# Substitutions in a minibinder against a bacterial GxxExxY protein

A tyrosine stands out from a helix of our target, a bacterial GxxExxY protein, offering a broad ring for a binder to lean on. A phenylalanine lies two turns along, followed by acidic residues, and a neighboring strand carries two arginines.

Target sequence: MTELIYKDLSYKITGLIFEIDNIIGHGQSEKVYGDMFEKLLQREKITYKREVYFPIKVEGQLIKKCFFDFLINDKIIIELKANDINYKQVCSQLFKYLKTSNKKLGLIYRFTKGGVRTKRIPLFD

The starting minibinder, 67 residues long: FGLTEAEARREMRRAFRRLYRRLGGGDKAPLYRAFAKEAERFTDDPQLVDDVFEEMQDEAAEAERAR

The two are predicted to dock like this:
Amino acid sequence: MTELIYKDLSYKITGLIFEIDNIIGHGQSEKVYGDMFEKLLQREKITYKREVYFPIKVEGQLIKKCFFDFLINDKIIIELKANDINYKQVCSQLFKYLKTSNKKLGLIYRFTKGGVRTKRIPLFD
Amino acid sequence: FGLTEAEARREMRRAFRRLYRRLGGGDKAPLYRAFAKEAERFTDDPQLVDDVFEEMQDEAAEAERAR
């Protein structure tokens, strides 16, 4: 592995996620985790968009409207999960989005009883 | 450079234990930041860094409950 996709930014983001977990722990709604994450991104002056639209199309026809939680610095897609429901589907959809959007990294964070779990989904050229 | 994945994991686990002793497990954010910085000496793979951190957090939590 010769290229480290957004290593420093991703460590900073993961550090913010641990800060959230320190404050409120598991068992909260995804909205609460998102609201806190947004506050921390603003505190750190990190550029972001929230509720990022991702349409699924086949031959130009809209099949489904999808949204990811955050796009950080126009580079990293973030998904925050309060549970494991549809986790495999979220991973698959994120990978598909990376392939179609020319984004190279997605991060999925799960707030679990055993702590935060991080999944990195890189798209290599 | 030259470290295998197994060697890098061993060095990172040693670093985690040292940092955990100094900083404690109560505030994960500064512990993670210090750990990630130290891990740069052993690997350039951020997924490996996160995997080891999570493993060592789990081990530390289990050890606390067994006491």

All structures here are models, and computation, not experiment, decides whether a substitution strengthens, weakens or preserves binding.

The binder's second helix lies along target Y11 and F18, while its third helix also reaches the strand from R117 to R120. Each candidate is made from, and compared with, the parent, meaning the best design so far.

## E40H

This candidate is a poorer predicted binder than the starting design. Binder E40, in helix 2, sits near target D8, an apparently repulsive pairing. Histidine removes that negative charge and rests against target K7 and Y11. Both changes look helpful, so the contacts do not explain the result.

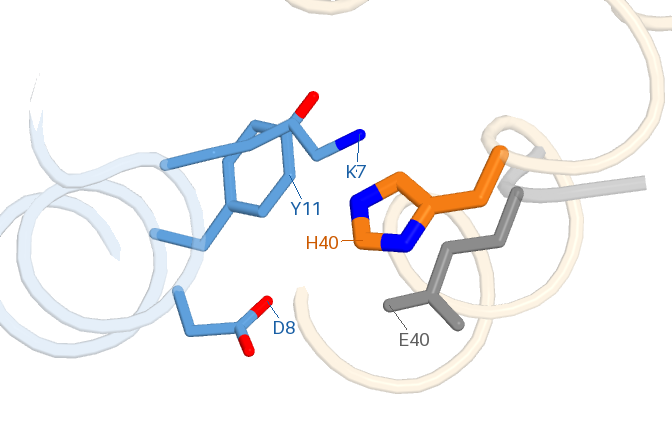
E40H beside target K7, D8 and Y11, with the old side chain in gray, the new one in orange and target residues in blue. Here and below, any dashes link polar atoms that lie close in one sampled model; only those that persist from model to model count as bonds in the text.

## E54F

The modelled interface deteriorates with E54F. In helix 3, the glutamate lies against target R117 and hydrogen-bonds to the backbone of T118. Phenylalanine keeps the R117 contact but cannot form that bond, although binder D50 gains one to T118. The large ring may fit too poorly to repay the loss.

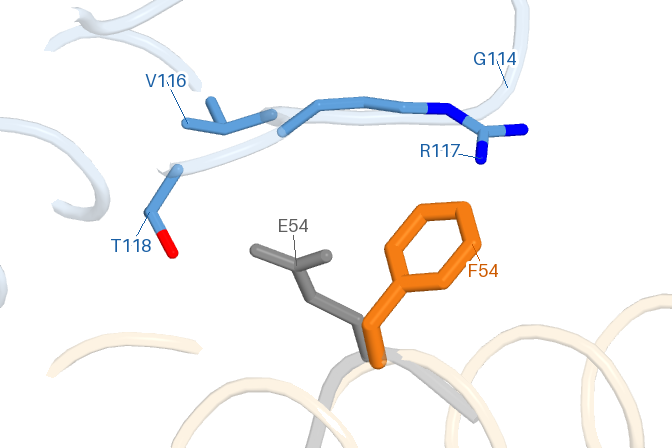
E54F with target V116, R117 and T118.

## Y32A

Y32A is predicted to impair binding severely. From helix 2, the binder's tyrosine covers target Y11, T14, G15 and F18; with alanine, the binder has no reliable placement. Because glycine lacks a side chain, G15 leaves room between the target's two rings, and a methyl group is probably far too small to fill it.

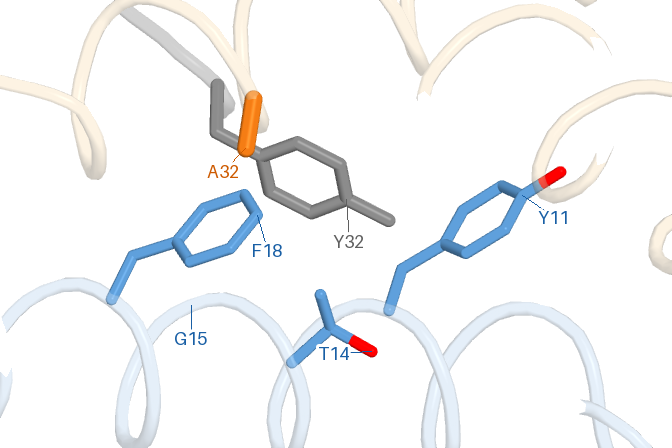
Y32A with target Y11, T14, G15 and F18.

## D45I

Isoleucine at position 45 underperforms badly in silico. Binder D45, in the loop before helix 3, makes no lasting contact with the target, yet its replacement leaves the bound arrangement uncertain. Aspartate often caps the start of a helix, so the damage may lie in the binder's own structure.

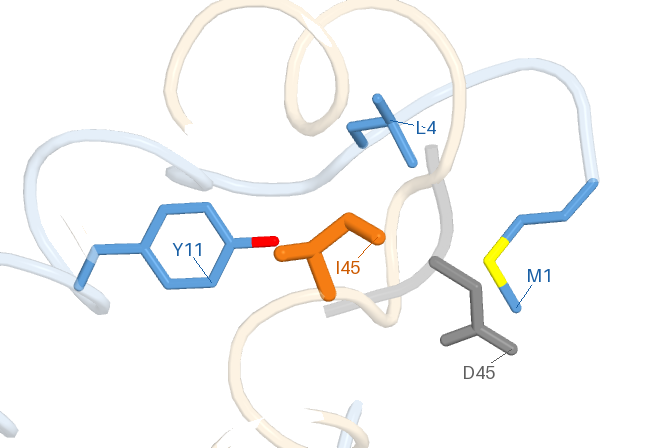
D45I, laid onto the parent's pose, with target M1, L4 and Y11.

## Q47W

This substitution is computed to be unfavorable. Binder Q47, early in helix 3, touches target R120 and hydrogen-bonds to its backbone. Tryptophan retains the touch and loses the bond, suggesting that the strand's exposed backbone is better served by a polar partner here than by extra bulk.

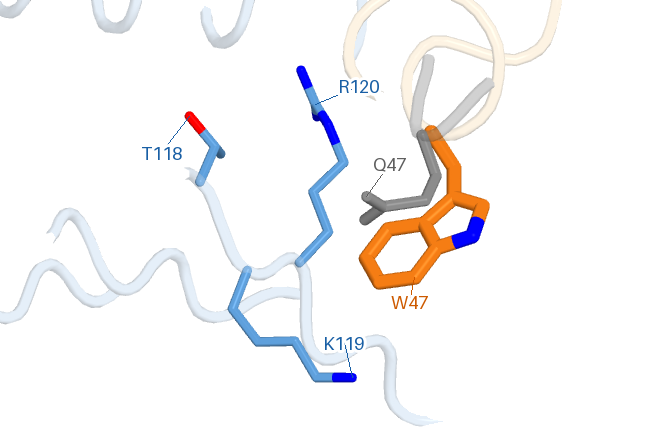
Q47W with target T118, K119 and R120.

## P46I and D50Q

Together, P46I and D50Q give a much poorer predicted binder. In the parent's third helix, P46 nestles against target K7, Y11 and R120, while D50 contacts T118 and forms a salt bridge with R120. The candidate cannot be positioned with confidence. Losing the charge pair is a plausible cause, but the two effects cannot be separated.

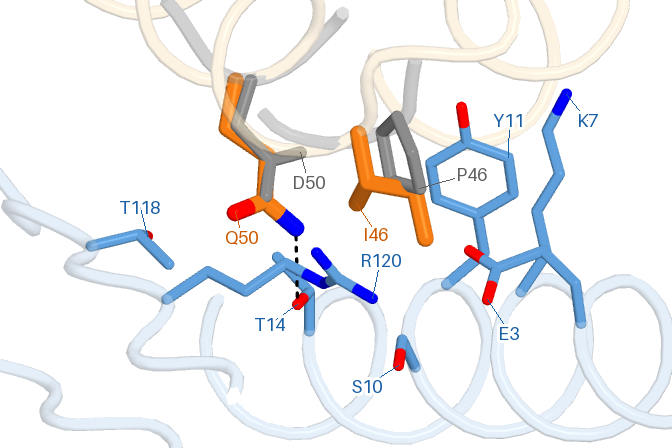
P46I and D50Q with target K7, Y11, T118 and R120.

## D45L

With leucine at position 45, the modelled interface deteriorates sharply. Again a loop aspartate with no steady target partner is removed, and again no dependable complex emerges. Two differently shaped hydrophobic residues fare alike, which supports a structural role for the aspartate.

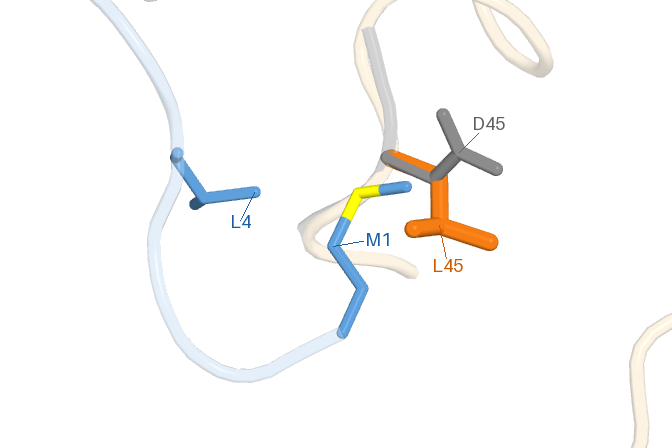
D45L, superimposed on the parent's pose, with target M1 and L4.

## A29R and A36W

The candidate carrying A29R and A36W underperforms in silico. Both alanines face the target from helix 2, A29 against F18 and E19, and A36 against Y11. Arginine could in principle pair with E19, but the model is too uncertain to show new contacts. Either large side chain might crowd the closely apposed helices.

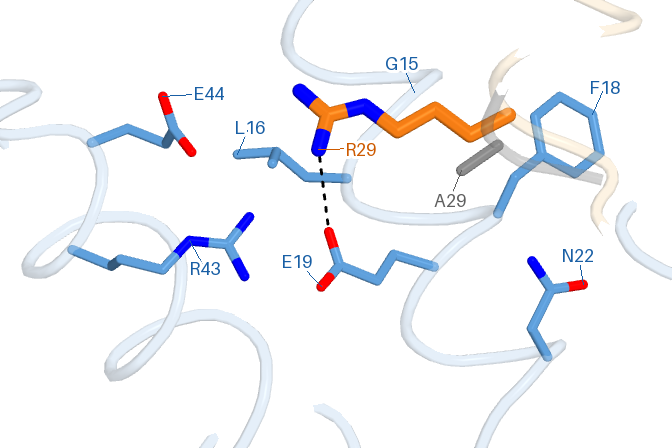
A29R with target F18, E19, N22 and R43.

## E40P

E40P is predicted to improve binding. Proline removes the negative charge near target D8 and settles against Y11, while binder Q47 gains a hydrogen bond to the backbone of target T118. Histidine also removed the charge and reached Y11, so those changes alone are not enough. Proline's compact ring or constrained backbone may suit this late part of helix 2. This candidate becomes the parent.

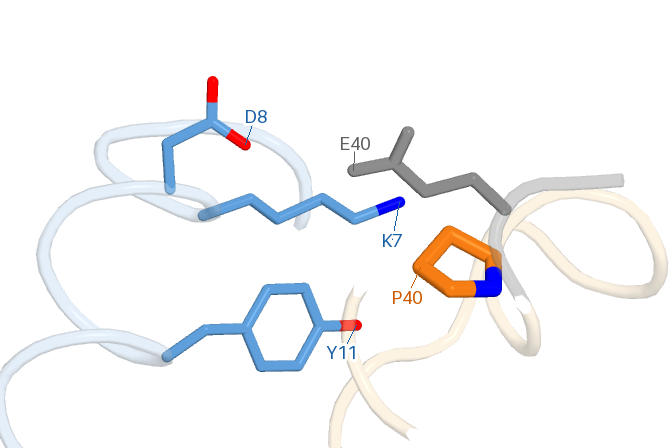
E40P with target K7, D8 and Y11.

## E54I

Isoleucine at position 54 outperforms the parent in silico. It keeps glutamate's contact with target R117 and gives up the bond to the T118 backbone. Elsewhere, binder D50 gains a hydrogen bond to T118, and binder K28 meets target N22. The D50 bond also appeared with phenylalanine, so the difference more likely lies in how the smaller, branched side chain fits the strand. E54I is carried forward with E40P.

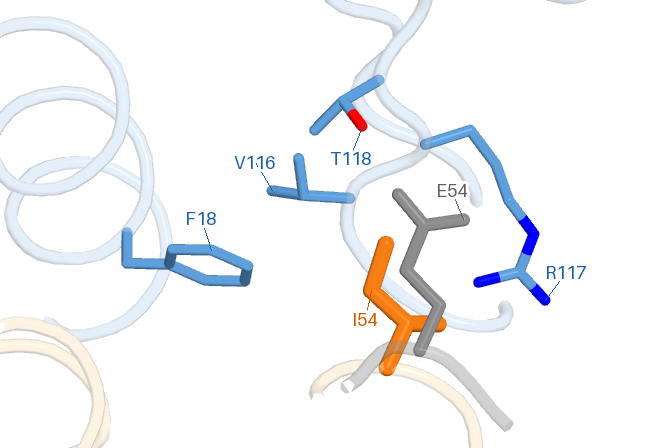
E54I with target F18, V116, R117 and T118.

## P46V

Predicted binding is essentially unchanged by P46V. Valine touches target K7, Y11 and R120, just as proline does. The surroundings shift: binder R33 loses both a salt bridge to target E19 and a repulsive approach to R43, binder P40 leaves Y11, binder Q47 meets R120, and binder D44 nears the like-charged target E3. These effects may cancel. The parent keeps P46.

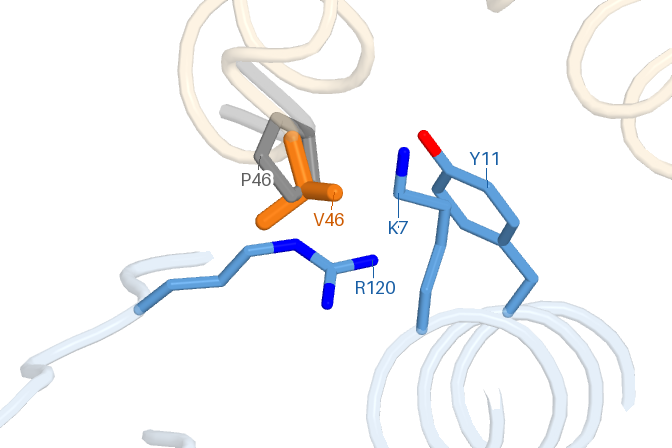
P46V with target K7, Y11 and R120.

## A29I and Y32N

This pair is computed to be strongly unfavorable. In the parent, A29 touches target E19 and Y32 spans the surface from Y11 to F18; the candidate has no trustworthy binding pose. Given the result for Y32A, loss of the ring is the likelier cause, although isoleucine may contribute.

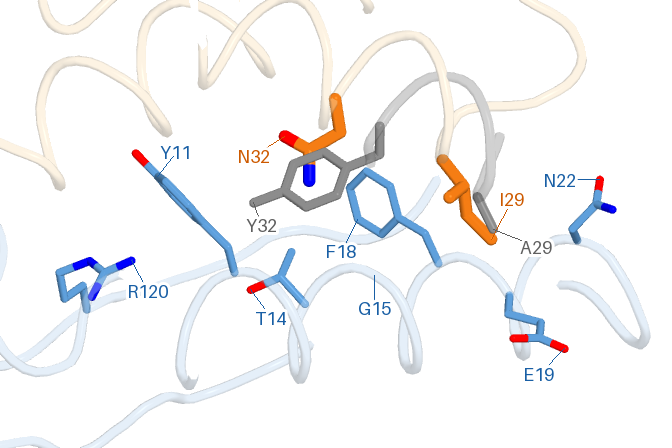
Y32N and A29I with target Y11, T14, G15, F18 and E19.

## A29E

A29E yields a poorer predicted binder. Where alanine touches target E19, glutamate reaches both F18 and E19, but brings its negative charge up to that of E19. Binder R33 also loses its salt bridge to E19. The electrostatic cost appears to outweigh the added packing.

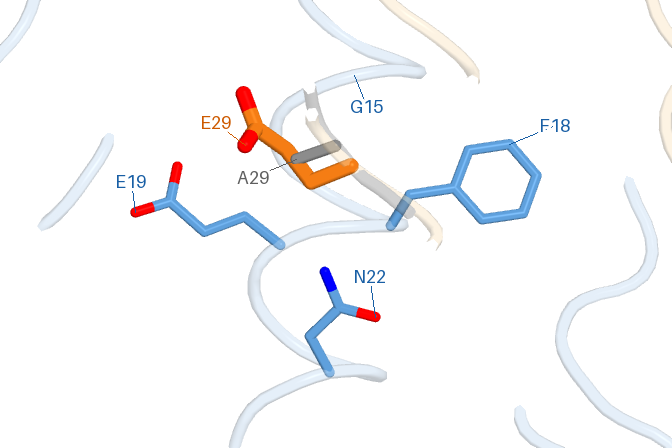
A29E with target G15, F18, E19 and N22.

## A36I and Q57L

With A36I and Q57L, the modelled interface improves. In helix 2, isoleucine retains alanine's contact with target Y11 and offers the ring more nonpolar surface. In helix 3, Q57 has no stable partner, and leucine only grazes target F18. Binder A29 regains contact with F18, while binder K28 and D50 lose their packing against N22 and T118, respectively.

Better coverage of Y11 is an attractive explanation, but neither substitution is tested alone. Both pass into the parent.

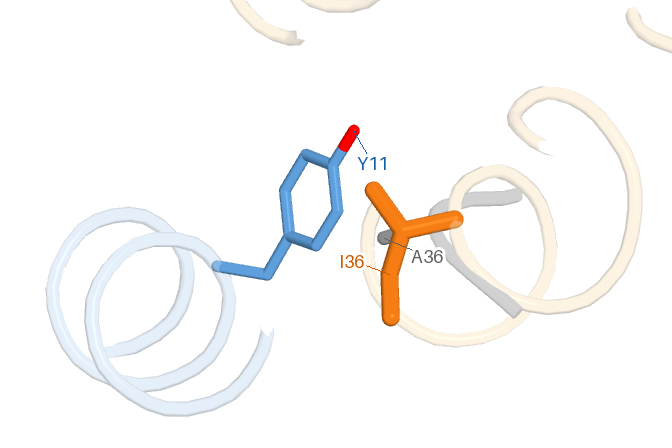
A36I with target Y11.

## F53Y

Tyrosine at position 53 is predicted to impair binding greatly. Both the old and the new ring reach from helix 3 to target F18. Binder A29 loses its F18 contact, and binder D27 gains a hydrogen bond to target N22. Such modest shifts hardly explain so large an effect. One possibility is that the added hydroxyl is buried without a partner, giving up its bonds to water for nothing.

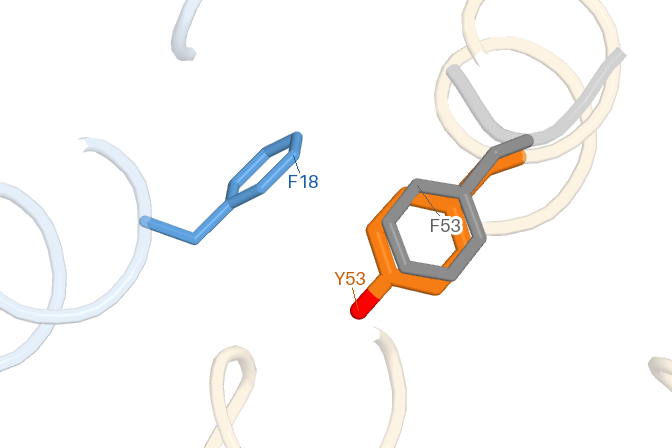
F53Y with target F18.

## K28Q and P46A

The combination of K28Q and P46A performs about as well as the parent in silico. In helix 2, glutamine replaces lysine's salt bridge to target D21 with a hydrogen bond, keeps the F18 contact and the backbone bond to N22, and adds packing against N22. Binder D27 also bonds to N22. Alanine at 46 holds target Y11 and R120 but no longer reaches K7. Each substitution may be harmless, or one may offset the other; neither is kept.

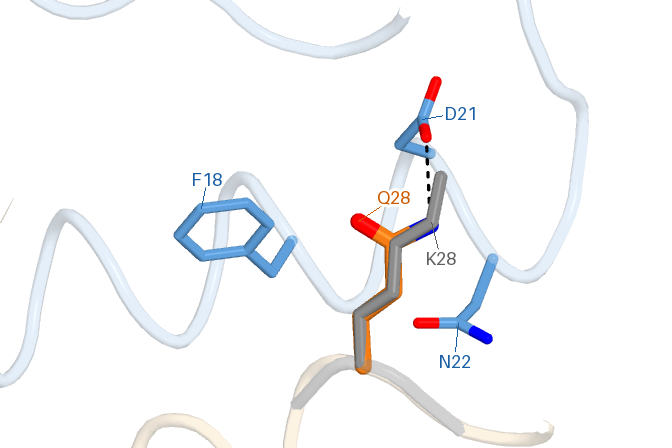
K28Q with target F18, D21 and N22.

## K28D

Aspartate at position 28 is computed to be unfavorable. The backbone hydrogen bond to target N22 survives, and binder D27 now touches N22. However, lysine's contact with F18 disappears, and its attraction to D21 becomes repulsion. A short acid seems to have neither the reach nor the charge this spot calls for.

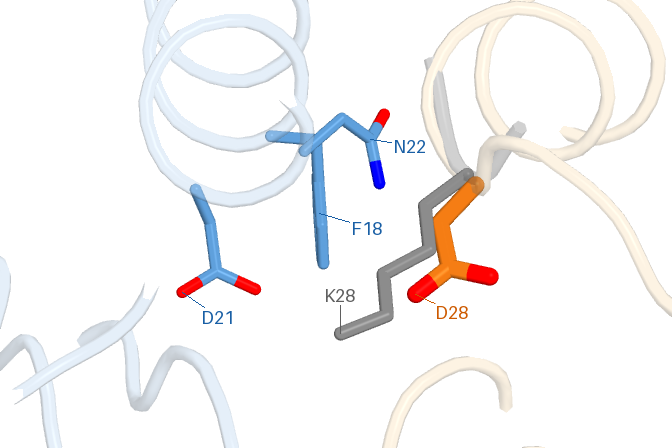
K28D with target F18, D21 and N22.

## D44E

D44E leaves predicted binding about level. This binder loop residue keeps its backbone hydrogen bond to target K7, and the longer glutamate adds a salt bridge to the same lysine. Charge pairs exposed to water often contribute little, which may be the case here. The parent retains D44.

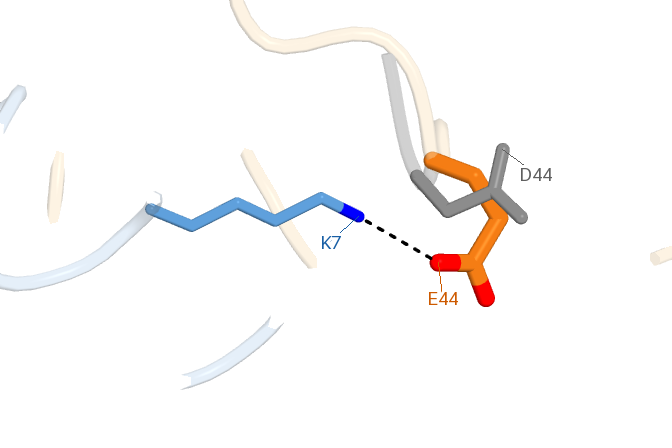
D44E with target K7.

## I54E

When position 54 returns to glutamate, the modelled interface deteriorates. In the current parent, isoleucine rests on target R117 and T118. Glutamate keeps R117 and hydrogen-bonds to both the backbone and the side chain of T118. Meanwhile, binder D50 trades its own T118 bond for simple contact, and binder Q47 leaves target K119. The two acids may compete for one threonine, so the new bonds need not be a net gain. I54 stays.

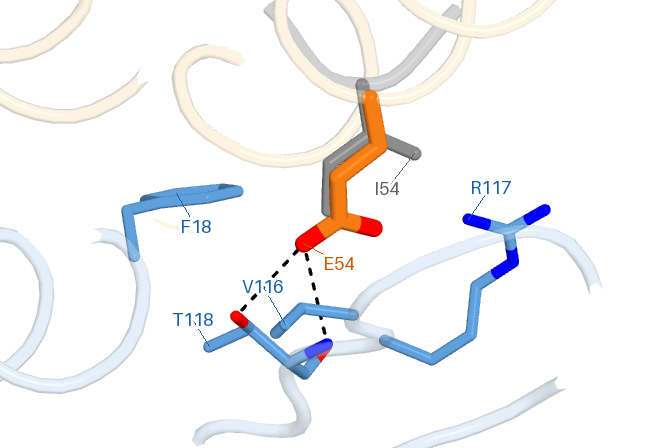
I54E with target F18, V116, R117 and T118.

## The design with A36I, E40P, E54I and Q57L

The best design of the series carries these four substitutions. It is a far better predicted binder than the start, and its interface is modelled with confidence.

Final sequence: FGLTEAEARREMRRAFRRLYRRLGGGDKAPLYRAFIKEAPRFTDDPQLVDDVFIEMLDEAAEAERAR

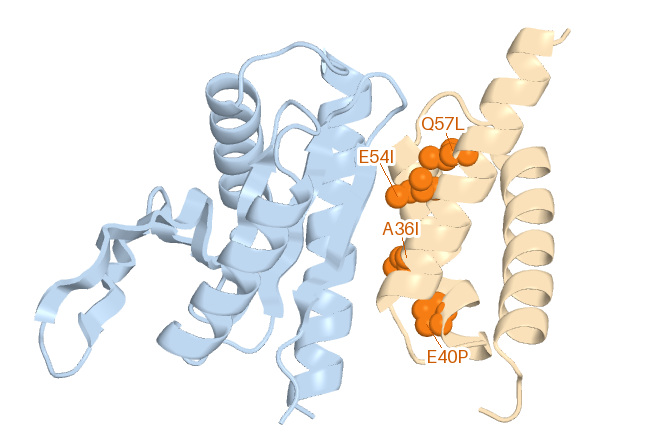
The whole final complex, with the target in pale blue, the binder in pale orange and the side chains that differ from the start as orange spheres.

## What this target wants from a binder

The predictions favor a close-fitting, largely nonpolar cover for target Y11 and F18. Binder Y32 spans the two rings, F53 meets F18, and I36, P40, P46 and V49 surround Y11. Keep the aromatic ring at 32, phenylalanine in preference to tyrosine at 53, and a small residue at 29. Proline is the best residue tried at 40, while position 46 also accepts valine. I36 is supported only in company with L57.

Along the target's strand, the models favor a hydrogen-bonding glutamine at 47 and isoleucine over glutamate or phenylalanine at 54. Binder D50 and D58 pair with target R120 and R117, though neither is tested alone. Near target D21, position 28 suits lysine, or possibly glutamine.

The predictions argue against acids at 28 and 29, which face an acidic patch, and against bulky residues at 29 and 36 together. They also strongly disfavor hydrophobic replacements for binder D45, even though it makes no steady contact with the target.